# Substitutions in an antibody Fv against a ClpX-type ZB domain-containing protein

The site on this Deltaproteobacteria protein posed a problem of mixed chemistry. Its loops placed acidic side chains among arginines and hydrophobic residues, so a binder had to cover nonpolar surface without leaving nearby charges unpaired. All structures and outcomes here were computed, and none came from an experiment.

Target: MSDIQEDWRLQGQEWLREELLRYEQYKPQKAGSEHDHCEFCWTRFRTVAKEGVATEGYVTPDRRWICESCYEDFKLLFDWILEI

Starting Fv: VH: EVQLVESGGGLVQPGGSLRLSCAASGLDIDESSMSWVRQAPGKGLEWVSVFYIKFGPNNADSVKGRFTISRDNSKNTLYLQMNSLRAEDTAVYYCARYRGSLGFIVWGQGTTVTVSS VL: DIQMTQSPSSLSASVGDRVTITCRASQSISVYLNWYQQKPGKAPKLLIYAASLLYSGVPSRFSGSGSGTDFTLTISSLQPEDFAIYYCQEEDKRQDQLTFGPGTKVDIK

A model of the two together, with the target as the first chain:
Amino acid sequence: MSDIQEDWRLQGQEWLREELLRYEQYKPQKAGSEHDHCEFCWTRFRTVAKEGVATEGYVTPDRRWICESCYEDFKLLFDWILEI
Amino acid sequence: EVQLVESGGGLVQPGGSLRLSCAASGLDIDESSMSWVRQAPGKGLEWVSVFYIKFGPNNADSVKGRFTISRDNSKNTLYLQMNSLRAEDTAVYYCARYRGSLGFIVWGQGTTVTVSS
Amino acid sequence: DIQMTQSPSSLSASVGDRVTITCRASQSISVYLNWYQQKPGKAPKLLIYAASLLYSGVPSRFSGSGSGTDFTLTISSLQPEDFAIYYCQEEDKRQDQLTFGPGTKVDIK
Repeated sequence: MSDIQEDWRLQGQEWLREELLRYEQYKPQKAGSEHDHCEFCWTRFRTVAKEGVATEGYVTPDRRWICESCYEDFKLLFDWILEI
Repeated sequence: EVQLVESGGGLVQPGGSLRLSCAASGLDIDESSMSWVRQAPGKGLEWVSVFYIKFGPNNADSVKGRFTISRDNSKNTLYLQMNSLRAEDTAVYYCARYRGSLGFIVWGQGTTVTVSS
Repeated sequence: DIQMTQSPSSLSASVGDRVTITCRASQSISVYLNWYQQKPGKAPKLLIYAASLLYSGVPSRFSGSGSGTDFTLTISSLQPEDFAIYYCQEEDKRQDQLTFGPGTKVDIK
């Protein structure tokens, strides 16, 4: 893996270090919310699949979302804890 | 099976220095975030310092500039260098494995530091 | 910095009692709250993380609830081994400081 610390997706997310994550189907936190974004690449999360949209991924206890690609790219850097 | 054994505590005068050690077995300290937590006699728990696995050291404001957390991966040992010690630093010092949102999941037995004239 | 308070500071209870301990944060910490048990002369042990999740090996009589600023630890039927001091601790990583509550002592009545 090359120098991951210069990745454009990394913009001060150190507070996500060692975060507890669950893999889930996307559900909006509030009724009427249409989408959320990946904390790193800003890919949209929605309940309905279409091009460029994620329908599942990793979520924190306070419901922040990380797409599968960013999870795989950054899991070693952030040492995330995957909840079963 | 994971064990953390602290050592290096003792009696020291105000303004003095002391280095605590925490020998780890059953885990590799370069693959874990490690922390020091203290407890003054008859008082509650106080976080002191953490060495995050990829993000490095962070200290409690009360010890910033005086205490330095470090590790020696070849000895599987965590250290706390304590300088400019004060009476309020008197406590049992625990080494702990820190696991992010789970908190402090493994603790040692503690080593006692007494700062007194 | 986040200030943590606990209530009550101590309580006396009998084996079999339902015990409730509260923890309050000075600002919202979402669900990022852990509970620890400490017996005399021993290091603390983790009981609850993320406000409500039981750590491995913790008996089911322990439960946690709450979010935001107000959190509760409940022991549904107190056992002899549960007489200890209980600490809450905030785990909101947007803060650079980690803070424990002052503790709640649970004594034999």

HC and LC mark the binder's heavy and light chains, each numbered sequentially, and residues without a prefix belong to the target. Each step was compared with the reference, the best design up to that point.

## Step 1: LC L53Y and LC K93Q

LC L53Y with LC K93Q sharply decreased predicted affinity. In CDR-L2, LC L53 had only grazed L20 and E83, while LC K93 in CDR-L3 had lain against W15 and R17 and formed a salt bridge with E19. Glutamine gave up that charge, but with no reliable pose the cause remained unclear. The starting design stayed the reference.

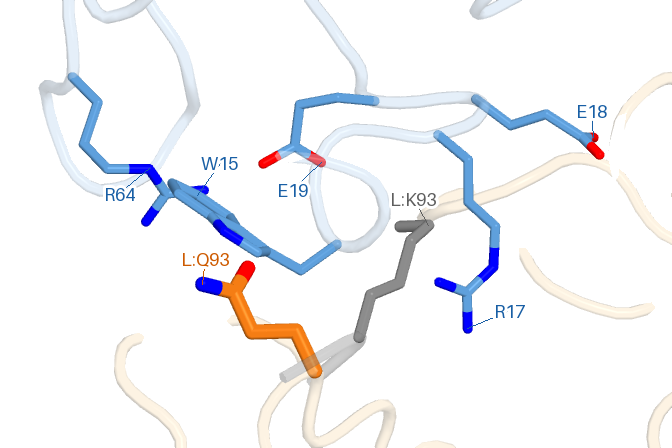
LC K93Q overlaid on the earlier pose near W15, R17 and E19, with the old side chain gray, the new one orange and target residues blue. Here and below, any dashes link polar atoms that lie close in one sampled model; only those that persist from model to model count as bonds in the text.

## Step 2: HC K54N and LC K93Q

Combining HC K54N with LC K93Q gave a better predicted binder. In CDR-H2, HC K54 had simply rested on L77; asparagine kept that contact and hydrogen-bonded to the backbone of L76 and L77. LC Q93 still packed against W15 and R17, but traded the E19 salt bridge for hydrogen bonds to R17's backbone and side chain. HC S101 also gained a hydrogen bond to the L20 backbone.

Neutral amides plausibly suited both spots, since they can donate and accept hydrogen bonds, although their contributions could not be separated. This variant became the reference.

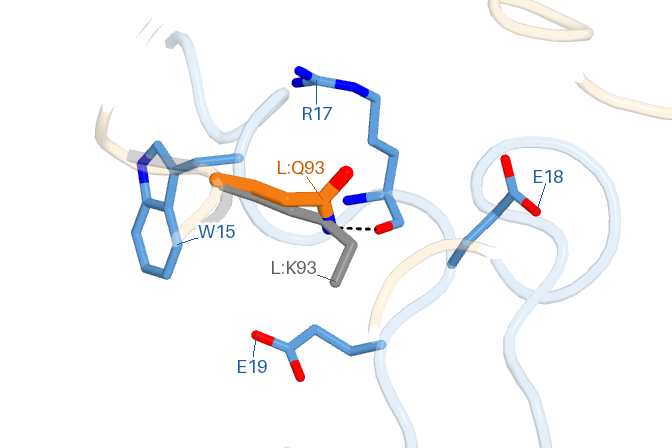
LC K93Q beside target W15, R17, E18 and E19.

## Step 3: HC S101D and LC L53S

The variant carrying HC S101D and LC L53S underperformed badly in silico and was dropped. HC S101, in CDR-H3, had hydrogen-bonded to E19 and to the backbone of E18 and L20. No dependable pose emerged, but aspartate would have put negative charge beside these glutamates while removing a hydroxyl donor. The effect of shrinking the peripheral LC L53 was unknown.

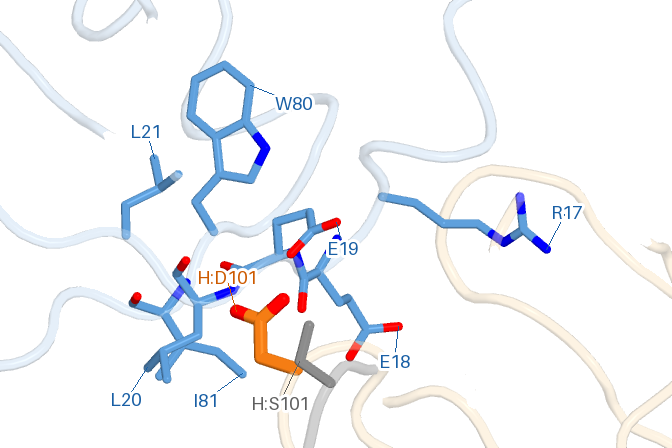
HC S101D overlaid on the earlier pose near target E18, E19 and L20.

## Step 4: HC N54Y and LC Y49W

With HC N54Y and LC Y49W, predicted affinity fell steeply. HC Y54 lay against L76 and L77 but lacked asparagine's backbone hydrogen bonds, and the framework residue LC W49 covered L20 as tyrosine had. The HC R99 salt bridge to E18 and the LC Q93 bond to the R17 side chain also disappeared. Larger rings apparently did not compensate for lost polar contacts, and neither was kept.

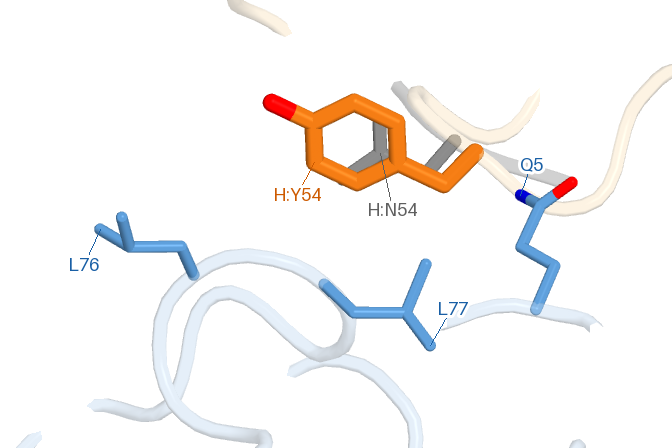
HC N54Y beside target L76 and L77.

## Step 5: HC G100I and LC S30P

HC G100I plus LC S30P made a much poorer predicted binder, which was discarded. HC G100 had brushed E18, and LC S30 in CDR-L1 had brushed D62. These light contacts did not explain the result, and the variant could not be placed confidently. Replacing glycine or introducing proline may have restricted loop shape.

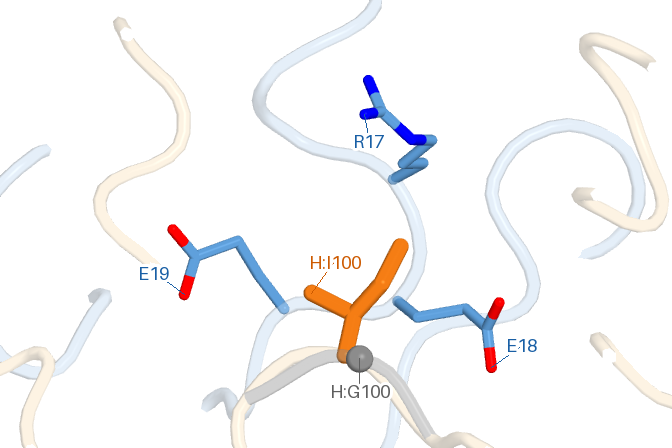
HC G100I overlaid on the earlier pose near target R17, E18 and E19.

## Step 6: HC Y52V and HC R99W

Predicted affinity dropped heavily after HC Y52V and HC R99W, so both were rejected. HC Y52 had packed against and hydrogen-bonded to R17. HC R99 had formed salt bridges with E18 and D79, bonded to the D79 backbone and rested on I81. The pose was uncertain, but valine lacked tyrosine's reach and hydroxyl, and tryptophan could not balance the acidic pair.

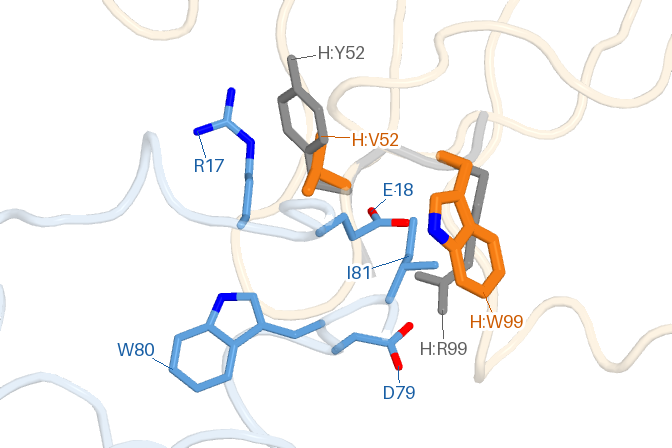
HC R99W and HC Y52V overlaid on the earlier pose near target R17, E18, D79 and I81.

## Step 7: HC Y52F and HC S101N

HC Y52F and HC S101N together fell far short of the reference in silico and were not retained. Phenylalanine kept the ring but lacked the hydroxyl for bonding to R17. Asparagine, though neutral, may have fitted serine's place along E18 to L20 poorly. Without a trustworthy pose, either could have been responsible.

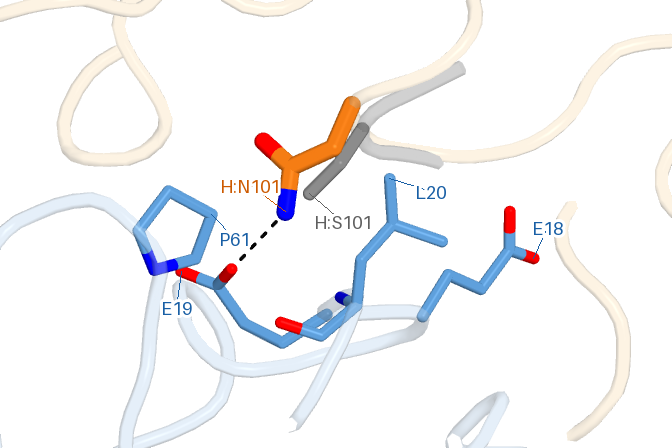
HC S101N near target E18, E19, L20 and P61.

## Step 8: HC S33G and HC G100N

Introducing HC S33G and HC G100N greatly decreased predicted affinity, leaving the reference unchanged. Glycine removed the CDR-H1 hydroxyl that had bonded to E18, while asparagine added bulk where HC G100 approached the same glutamate. Both could have disturbed E18 recognition, though no firm pose was available to confirm it.

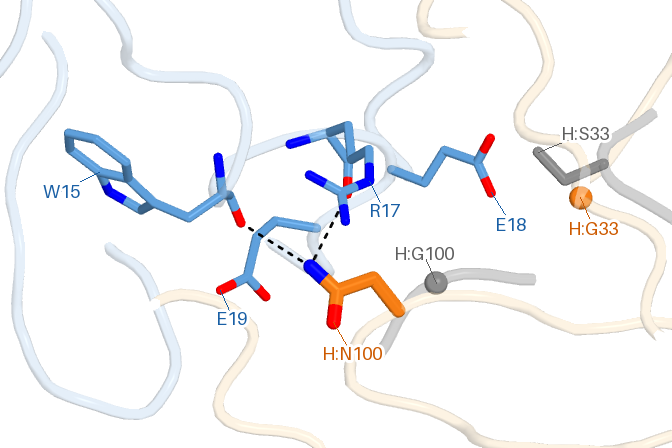
HC G100N and HC S33G near target R17, E18 and E19.

## Step 9: HC N54E and LC L53V

The pair HC N54E and LC L53V yielded a far poorer predicted binder and was set aside. Its pose was unresolved. Glutamate could not donate hydrogen bonds to the L76 and L77 backbone as asparagine could, which offered a likelier explanation than trimming LC L53 at the rim.

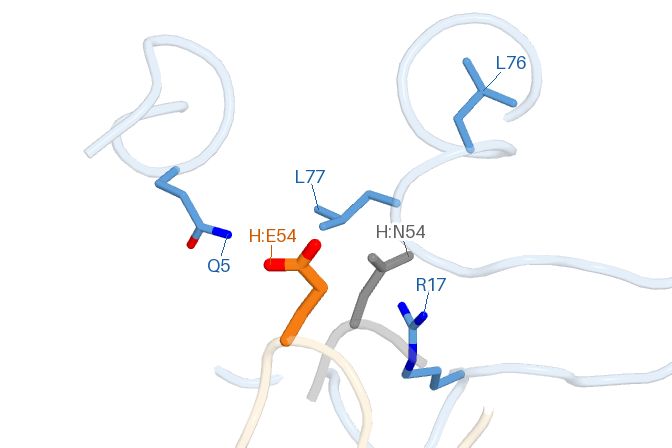
HC N54E near target L76 and L77.

## Step 10: HC S101T

HC S101T alone increased predicted affinity. Threonine preserved serine's hydrogen bonds to E19 and the backbone of E18 and L20, bonded further to the E18 backbone and packed against L20. It probably succeeded by keeping a short hydroxyl side chain, unlike aspartate or asparagine, while adding a methyl group. It was carried into the new reference.

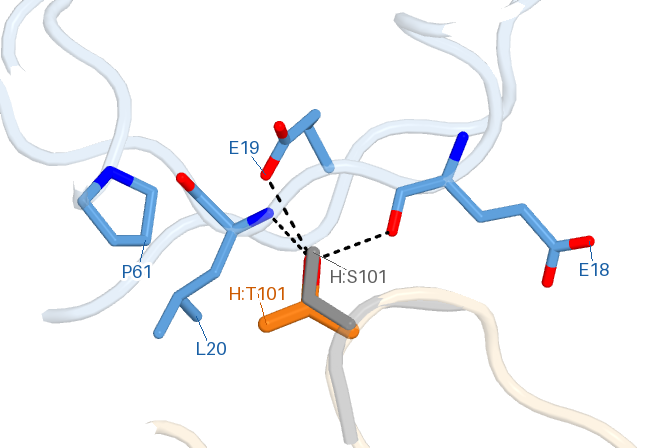
HC S101T beside target E18, E19 and L20.

## Step 11: HC Y52A and LC Y32F

After HC Y52A and LC Y32F, the design underperformed by a wide margin in silico and was abandoned. Alanine removed the ring that met R17. LC Y32 had lain across E19, P61 and D62 and hydrogen-bonded to both acids, which phenylalanine's side chain could not do. Either loss was a plausible cause, but there was no reliable pose.

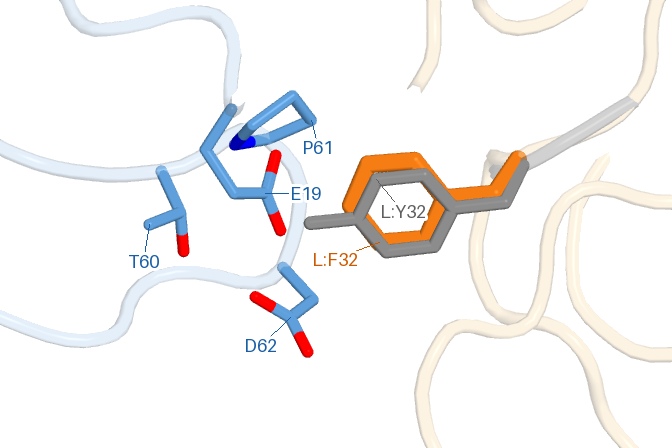
LC Y32F overlaid on the earlier pose near target E19, P61 and D62.

## Step 12: HC G100N and LC S30R

HC G100N paired with LC S30R markedly decreased predicted affinity, and neither was adopted. Arginine might have reached D62, which LC S30 had scarcely contacted, but no convincing pose formed. Every replacement of HC G100 had now accompanied a large loss, suggesting little room beside E18, although none was tested alone.

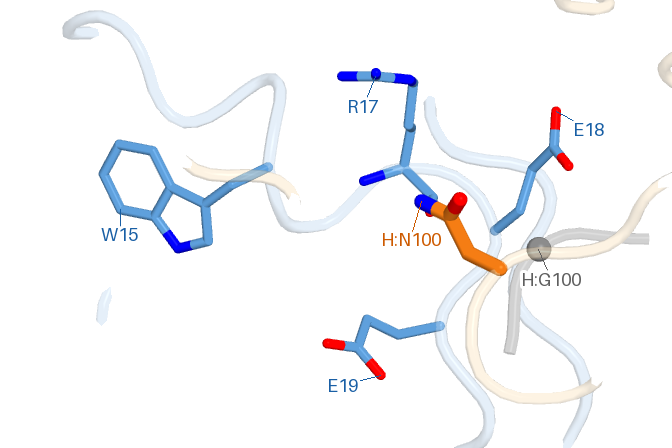
HC G100N near target R17, E18 and E19.

## Step 13: LC L53Y and LC E91N

With LC L53Y and LC E91N, the variant outperformed the reference in silico and replaced it. Where leucine had only skimmed L20 and E83, LC Y53 packed against both and hydrogen-bonded to E83, a sensible pairing of ring and hydroxyl with mixed surface. HC T101 also gained packing against E19.

LC position 91 made no lasting target contact before or after, though removing its negative charge may have helped near an acidic site. LC Y53 and LC Q93 had fared badly together in step 1, so their value apparently depended on the surrounding sequence.

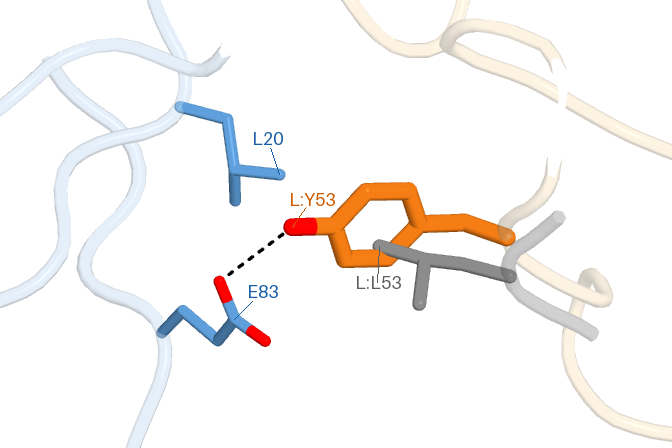
LC L53Y beside target L20 and E83.

## Step 14: HC F55S and LC Y32P

HC F55S with LC Y32P produced a much poorer predicted binder and was rejected. HC F55 had nestled among E14, R17, L77 and F78, and LC Y32 had spanned E19, P61 and D62. The Fv adopted a different pose, with HC S55 against R44 and LC P32 against W15 and R64. Losing both rings probably removed anchors for the original orientation.

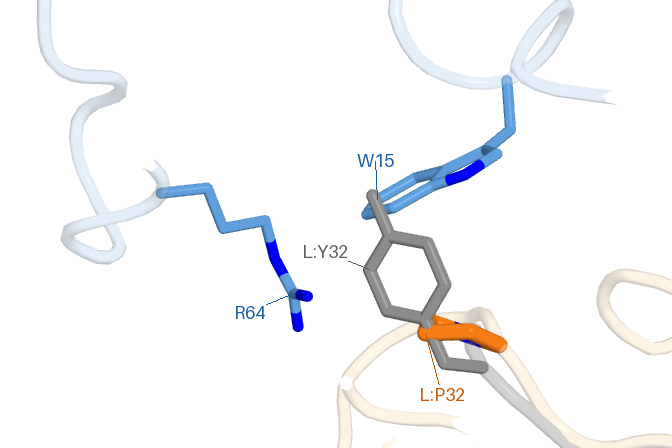
LC Y32P near target W15 and R64, with the old binder overlaid on the new pose.

## Step 15: HC S33G and LC S30R

Under HC S33G and LC S30R, predicted affinity decreased substantially, and the reference stood. HC G33 lost serine's hydrogen bond to E18. LC R30 formed a salt bridge with D62 but sat near the like-charged R64, while LC R94 no longer did. HC G100, HC L102 and LC V31 gained contacts with E18, I81 and D62 respectively, but LC Y53 lost its bond to E83. The lost hydrogen bonds may have outweighed the gains, though these mixed changes did not clearly explain so large a drop.

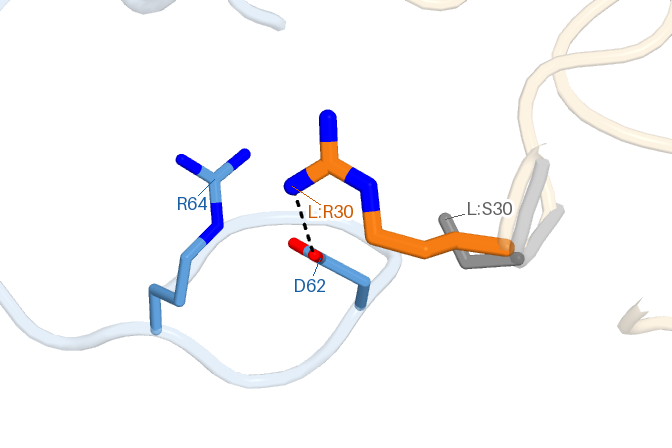
LC S30R beside target D62 and R64.

## Final design and site preferences

The best design came from step 13 and carried HC K54N, HC S101T, LC L53Y, LC E91N and LC K93Q. It was a far better predicted binder than the start, with a confidently modelled interface.

Final Fv: VH: EVQLVESGGGLVQPGGSLRLSCAASGLDIDESSMSWVRQAPGKGLEWVSVFYINFGPNNADSVKGRFTISRDNSKNTLYLQMNSLRAEDTAVYYCARYRGTLGFIVWGQGTTVTVSS VL: DIQMTQSPSSLSASVGDRVTITCRASQSISVYLNWYQQKPGKAPKLLIYAASYLYSGVPSRFSGSGSGTDFTLTISSLQPEDFAIYYCQENDQRQDQLTFGPGTKVDIK

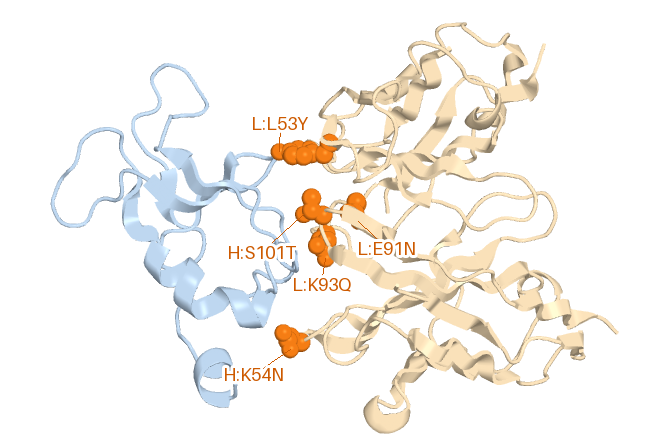
The final complex, with the target pale blue, the binder pale orange and side chains differing from the start as orange spheres.

The predictions favored close polar pairing along the target's R17 to L20 loop: threonine at HC 101, serine at HC 33, tyrosine at HC 52, glutamine at LC 93, and arginine at HC 99 between E18 and D79. Around that loop, they favored asparagine at HC 54 for the L76 and L77 backbone, phenylalanine at HC 55 for the patch around F78, and tyrosines at LC 32 and LC 53 for acids beside nonpolar residues. Neutral asparagine at LC 91 accompanied these without steadily touching the target.

They disfavored variants that added acid at HC 54 or HC 101, put a side chain at HC 100, stripped interface rings or hydroxyls, or placed arginine at LC 30 near R64. Only HC S101T was tested by itself, so the other preferences rested on paired substitutions and modelled contacts.